Side-chain substitutions in a nanobody modelled against a DsrE/DsrF-like protein

The starting design was a 125-residue nanobody with no reliably defined position on its target, a DsrE/DsrF-like family protein from Bacillales. All structures and binding outcomes here were computed, not measured.

Target sequence: MHIGIMITAAPGSASLFTAERLIRAVLARQWNISLFFMDNGVQAMNRFLPLLTDGQPPSSENRLQCIVCAHNCEERGIQISSEIKAGSQADWARIVNEAERVMVFG

Starting nanobody: QVQLVESGGGSVQAGGSLRLSCAASGSTSRIVFYGWFRQAPGKEREGVAALFTIDGSAYYADSVKGRFTVSLDNAKNTVYLQMNSLKPEDTALYYCAALASPDVTGGVSEYIKYWGQGTQVTVSA

Structure prediction before any mutation:
Amino acid sequence: MHIGIMITAAPGSASLFTAERLIRAVLARQWNISLFFMDNGVQAMNRFLPLLTDGQPPSSENRLQCIVCAHNCEERGIQISSEIKAGSQADWARIVNEAERVMVFG
Amino acid sequence: QVQLVESGGGSVQAGGSLRLSCAASGSTSRIVFYGWFRQAPGKEREGVAALFTIDGSAYYADSVKGRFTVSLDNAKNTVYLQMNSLKPEDTALYYCAALASPDVTGGVSEYIKYWGQGTQVTVSA
């Protein structure tokens, strides 16, 4: 199973707590997640960094891919963390192609 | 429910042009994204072009930039892919996809993905 997730919610939004809980549950099932930050959601990317290291079950496979819209980061003066791929809406189109389910947290 | 029907595929010589259409019907007012995808024989399906309906912004794969144009006619709920300067490498089954938002209740939504049946494009050397 592959879940595509878009984050547009700003830091402090209740939906980010729900997104984190959902992501942890999906990773515990050893499903794949593509996580895409855009618009105001680019401000929240660092909140999700711990999920890349400590929120996953024991496994040799990385099932969480994080991508952030580079243009939206540039607009807001935000530096992109080294663990997160600098991307664009073309990456979202790819996620739409590959994922079975698509969710938006706004 | 949304239905997508592609048309406009066919055979052309290299250097030729085709225009694909994707007519959307049903609950189309909630569509937030249209995409064109293609799958060549023996290859994985890949993104070709995409259009966000809120601002009309369009994105293209590097292999088609400058040759393909995506556009939307809101009155007809039809997205187009204009393909110019076609190459044999563009031969593929072309799919239209749409994402529709559900009725919104709060900050979390599962978007529903719809696919068309595909339309074949064949480009002869």

Residues are numbered sequentially along each chain, not by an antibody scheme. Every substitution was made in the nanobody, and each variant was compared with the incumbent, the best design so far.

The first variant carried V32Y in CDR1, where the valine had no assignable partner. It underperformed in silico. Its pose was also uncertain, so contacts could not explain the cost of the larger ring.

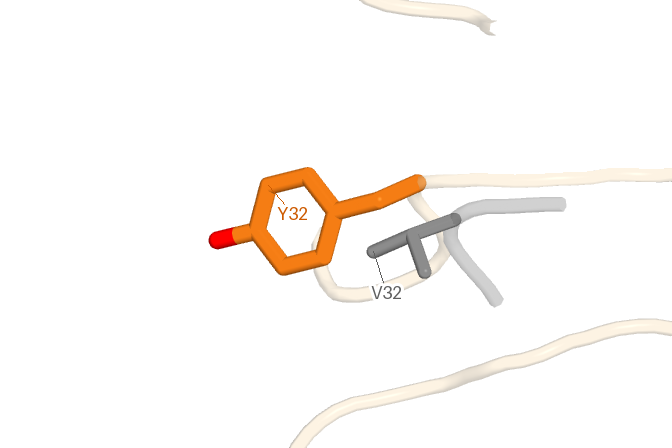
V32Y, with no target residue near enough to draw; close-ups show old side chains in gray, new ones in orange and target residues in blue. Each close-up shows one of several predicted models, with close polar atoms joined by dashes; a bond that most other predictions lack is treated as absent in the text.

Y59E in CDR2 was combined with V108G, S109P and Y111T in CDR3, all at sites without known contacts. Predicted binding was weaker, and the pose stayed unresolved. The set removed aromatic and aliphatic surface and probably altered loop flexibility, but no single substitution could be blamed.

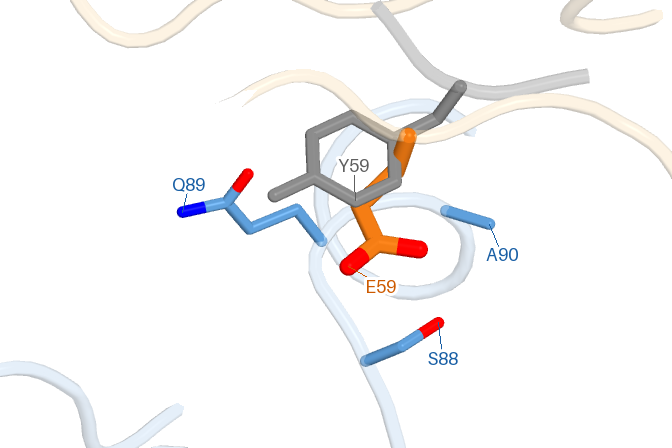
Y59E with target S88, Q89 and A90.

V104S replaced a CDR3 valine of unknown placement with a small polar residue. Predicted binding was essentially unchanged, and no dependable pose emerged.

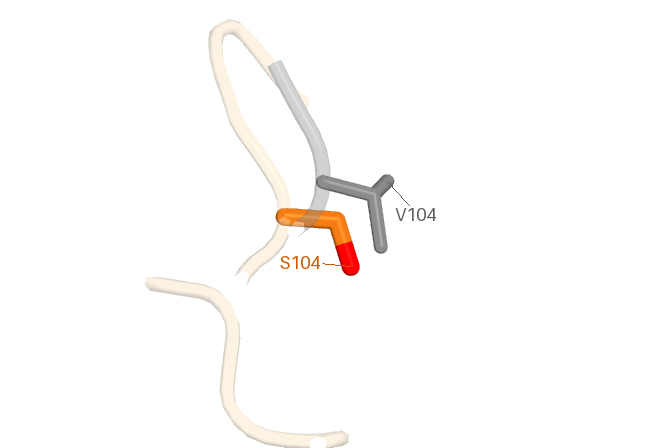
V104S, with no target residue in range.

The next variant joined F33K in CDR1 and I54V in CDR2 with P102L and D103P in CDR3, none of which had established partners. The set was predicted to weaken binding. With the complex still undefined, the loss of a ring could not be separated from the shifted proline or the other changes.

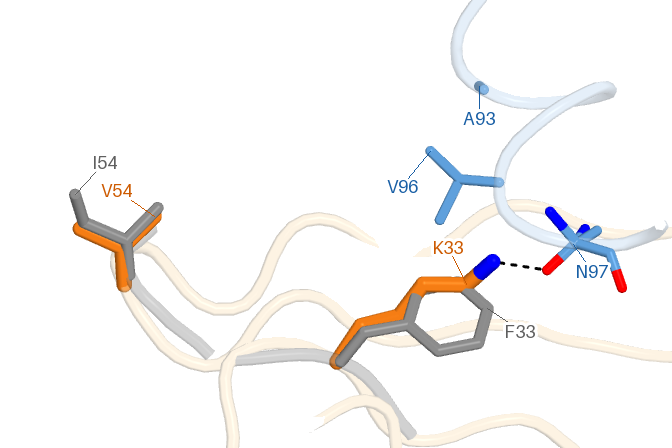
F33K and I54V with target A93, V96 and N97, the old binder laid onto the new pose.

D103S removed a negative charge from CDR3 at a site with no identifiable contact. The variant performed about as well as the incumbent in silico. It too lacked a settled pose, but the charge appeared dispensable.

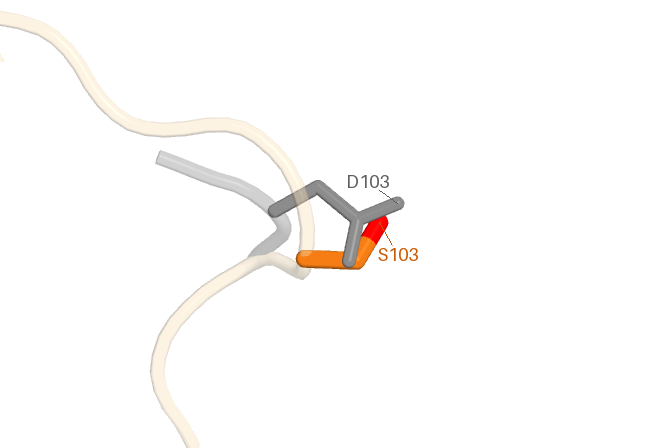
D103S, with no target residue nearby.

Y59H, V108F, S109W and E110W together placed bulky rings along CDR3 and exchanged one in CDR2, again at sites without defined partners. This variant underperformed in silico. Added aromatic bulk was not enough to anchor the nanobody.

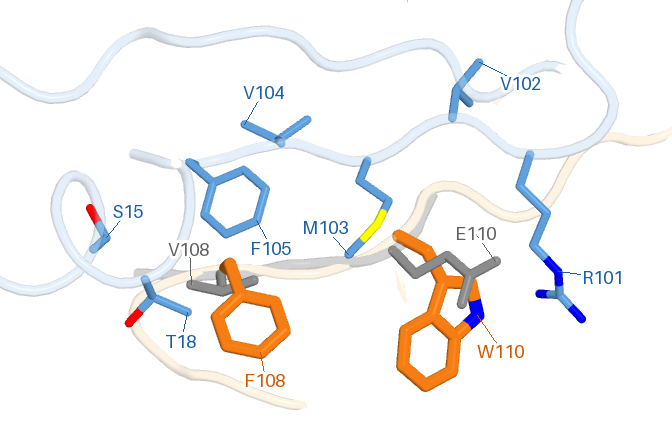
V108F and E110W with target S15, T18 and R101 through F105.

E110P altered only the CDR3 glutamate, whose contacts were unknown. Predicted binding was weaker. Proline removes both the charge and the backbone NH, and without a trustworthy pose either could have mattered.

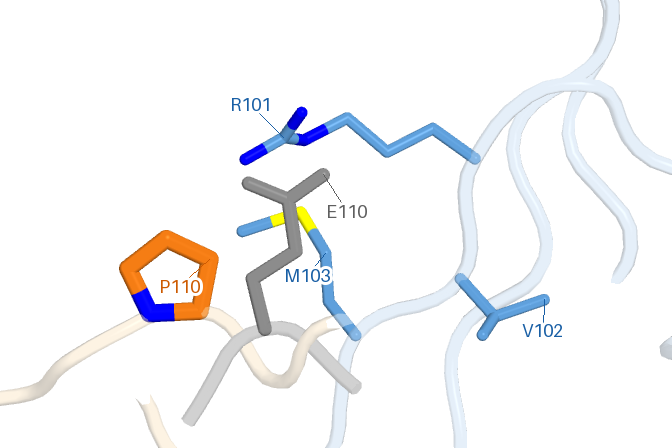
E110P with target R101, V102 and M103.

T105S took a methyl group from a CDR3 threonine with no assigned partner. It made little difference to predicted binding, and the placement remained uncertain.

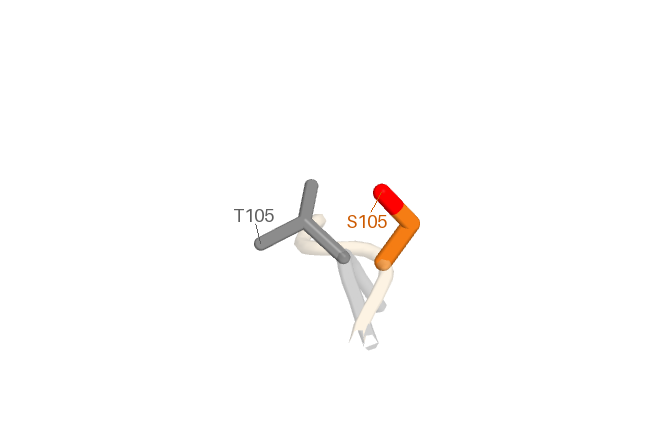
T105S, with no target residue close enough to show.

Y59K exchanged the CDR2 tyrosine, likewise without known contacts, for a flexible cation. It was predicted to weaken binding and yielded no firm pose. Every variant lacking this tyrosine had fared worse, suggesting that its ring was useful.

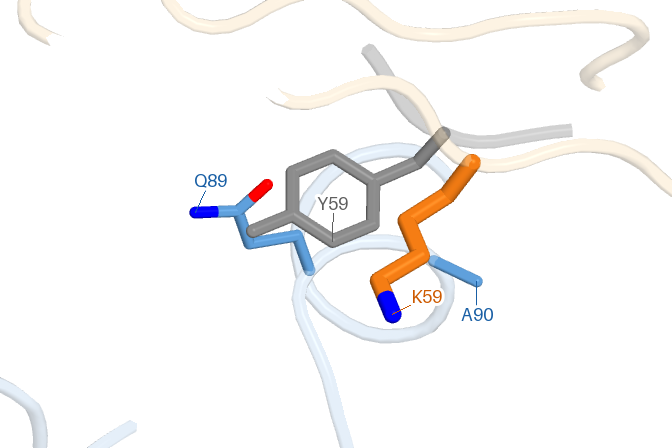
Y59K with target Q89 and A90.

V108R put a long, charged side chain in place of a CDR3 valine whose surroundings were undefined. The variant underperformed in silico. No reliable contacts emerged, though a preference for a compact hydrophobic residue would fit all the replacements tried here.

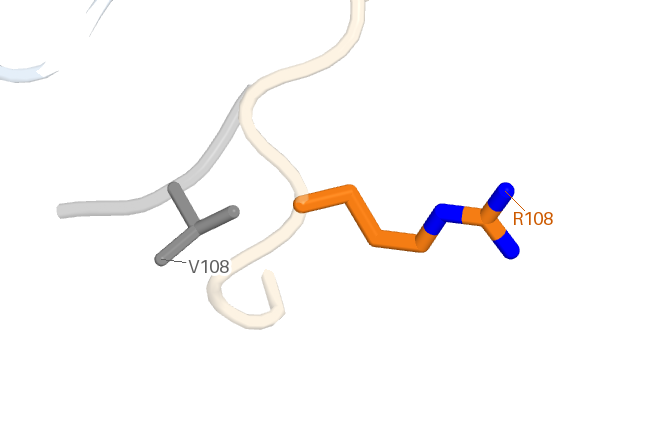
V108R, the old binder laid onto the new pose, with no target residue in range.

E110I made the still unplaced CDR3 glutamate hydrophobic. Predicted binding was again weaker, with the pose unresolved. Because isoleucine keeps the backbone NH, loss of the carboxylate was the simplest explanation shared with E110P. The starting design remained the incumbent.

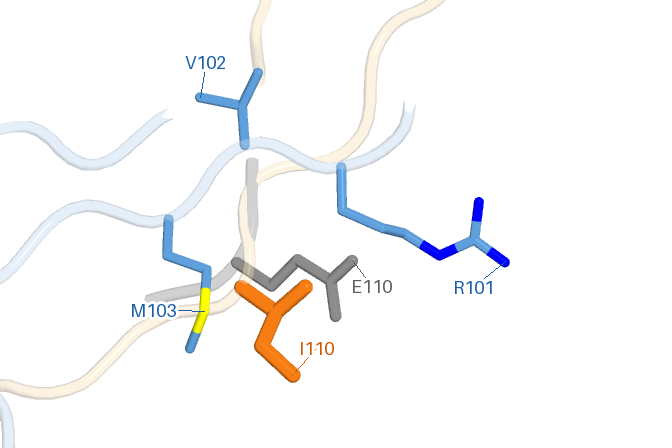
E110I with target R101, V102 and M103.

I54A in CDR2 was then combined with T105S, S109K and I112T in CDR3, none of which had defined contacts beforehand. This variant outperformed the start in silico and became the incumbent, carrying all four substitutions forward. It adopted a credible pose, in which nanobody K109 formed a backbone-to-backbone hydrogen bond with V104 in a target strand, while A54, S105 and T112 made no persistent contact. That bond did not itself require lysine, and T105S alone had been neutral. The set may have helped CDR3 lie along the strand, but no individual substitution could be credited.

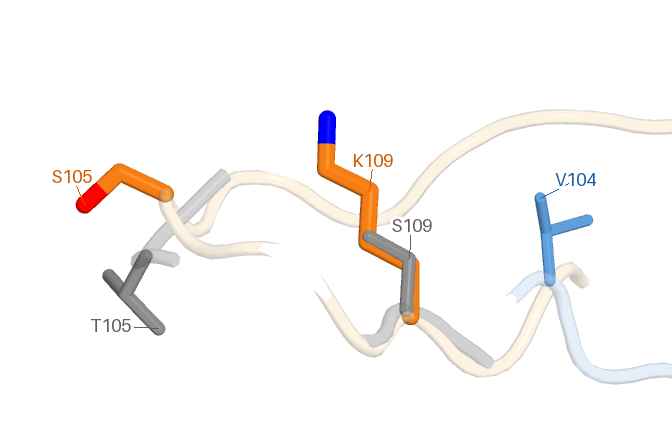
S109K and T105S with target V104.

V32Y was tested on this new background, where the valine made no lasting contact with the target. It was predicted to weaken binding. The tyrosine hydrogen-bonded to target W92, but nanobody V108 lost its packing against target S15, and nanobody K113 against target V102. The ring may have been too large to fit without disturbing CDR3, consistent with its earlier result.

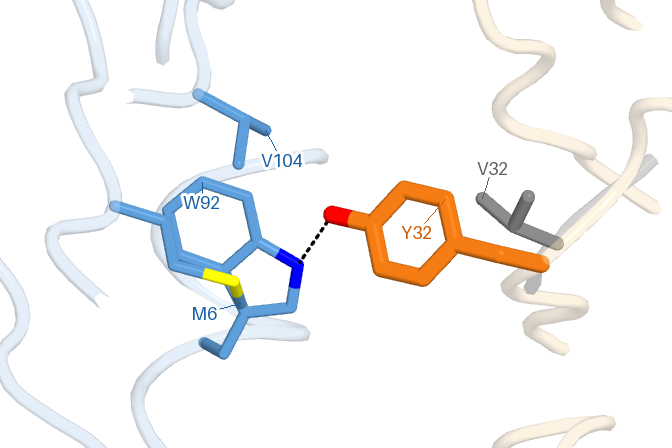
V32Y with target M6, W92 and V104.

F33D, Y59N, K109R and K113R were introduced together. In the incumbent, F33 rested on target W92 and A93, Y59 lay against target Q89, and K109 paired with the backbone of target V104. K113 hydrogen-bonded to the backbone of target V96 and A99 and packed against V96 and V102. Predicted binding was far weaker, and the defined pose was lost. Stripping aromatic rings from the target helix was a plausible cause, although the arginines may also have contributed.

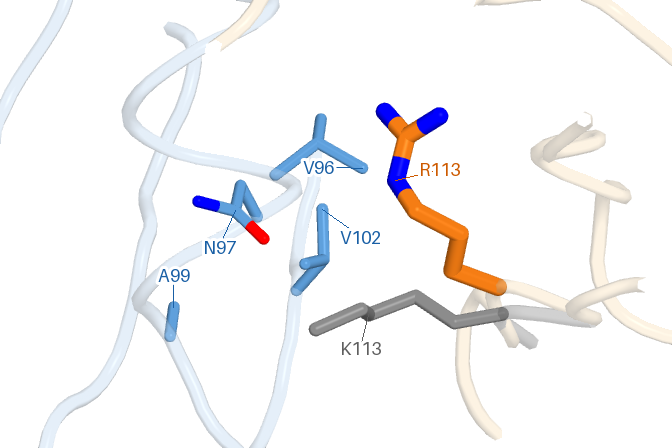
K113R with target V96, N97, A99 and V102, the variant laid onto the earlier design's pose.

A100V enlarged a CDR3 alanine that had no steady partner on the target. Predicted binding was stronger, and the substitution was retained. The valine made no regular target contact either. However, nanobody V108 gained packing against target T18, and nanobody Y111 against target V102, which K113 no longer packed against. The branched side chain may have acted indirectly by adjusting the loop's shape.

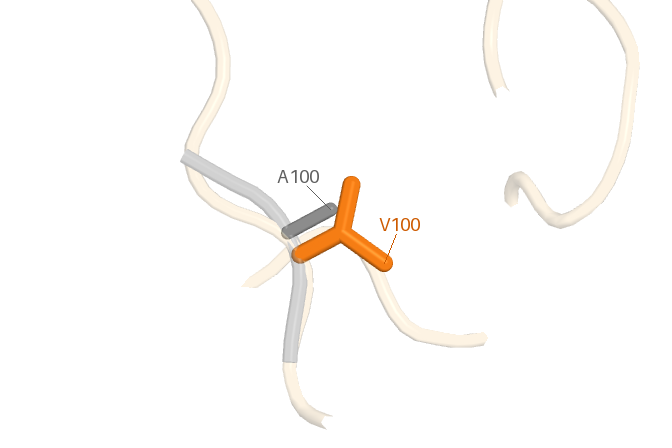
A100V, with no target residue near enough to draw.

A58M lengthened a CDR2 residue that had not consistently reached the target. The variant was level with the incumbent in silico and was not kept. The methionine only grazed target Q89, and nanobody Y59 gained contact with target A93, apparently too little to matter.

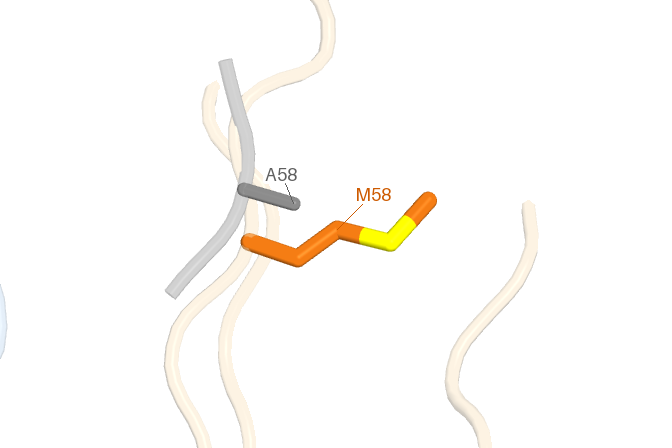
A58M, with no target residue close enough to show.

F33Y added a hydroxyl to the CDR1 ring that lay against target W92, A93 and V96. It was predicted to strengthen binding and was retained. The tyrosine kept W92 and V96 but left A93, which nanobody Y59 now contacted, while framework F37 gained packing against target V96. No hydrogen bond from the hydroxyl to the target appeared, so a better seating of the rings on the helix was the likelier reason.

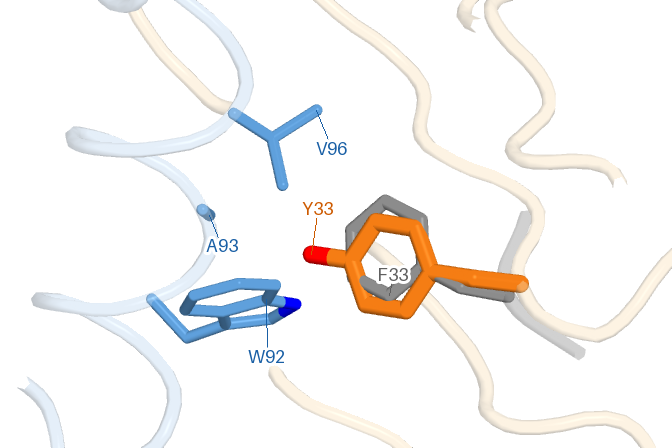
F33Y with target W92, A93 and V96.

This variant was the best overall, carrying F33Y, I54A, A100V, T105S, S109K and I112T. It had a confidently modelled interface and far outperformed the start in silico.

Final nanobody: QVQLVESGGGSVQAGGSLRLSCAASGSTSRIVYYGWFRQAPGKEREGVAALFTADGSAYYADSVKGRFTVSLDNAKNTVYLQMNSLKPEDTALYYCAALVSPDVSGGVKEYTKYWGQGTQVTVSA

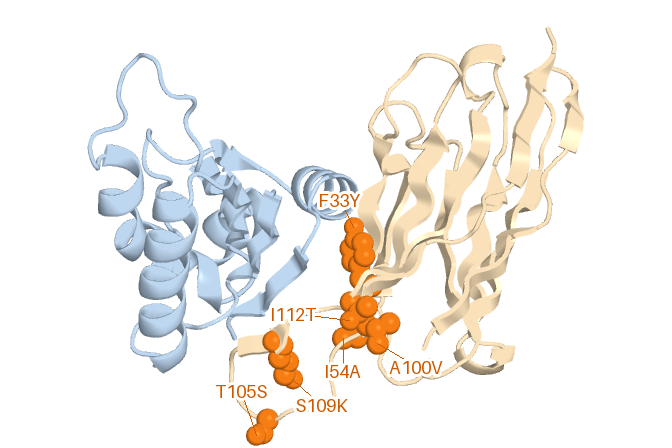
The final complex, with the target pale blue, the nanobody pale orange and side chains that differ from the start as orange spheres.

The predictions favored a binder that covered the target's Q89 to N97 helix with aromatic and aliphatic side chains. Nanobody Y33 and L99 packed against target W92 and V96, Y59 against Q89, A90 and A93, and F52 against M6, M38, Q89 and W92. The nanobody framework also took part: F37 met target V96, and F37, W115 and R45 surrounded target N97, with the arginine supplying hydrogen bonds.

They also favored an extended CDR3 along the neighboring target strand, with the backbones of nanobody G107, K109 and Y111 pairing with target G106, V104 and V102, respectively. A compact hydrophobe suited nanobody position 108, against target S15, T18 and F105, and an acid suited position 110, where glutamate formed a salt bridge with target R101. Nanobody Y111 covered target V102 and V104, K113 bonded to the backbone of target V96 and A99, and valine at nanobody position 100 helped without touching the target.

The predictions disfavored tyrosine at nanobody position 32, lysine at 59, arginine at 108, and proline or isoleucine at 110, although all but the first were tested only before a pose was defined. Combinations that removed the ring at 33 also fared worse, whereas tyrosine was preferred there.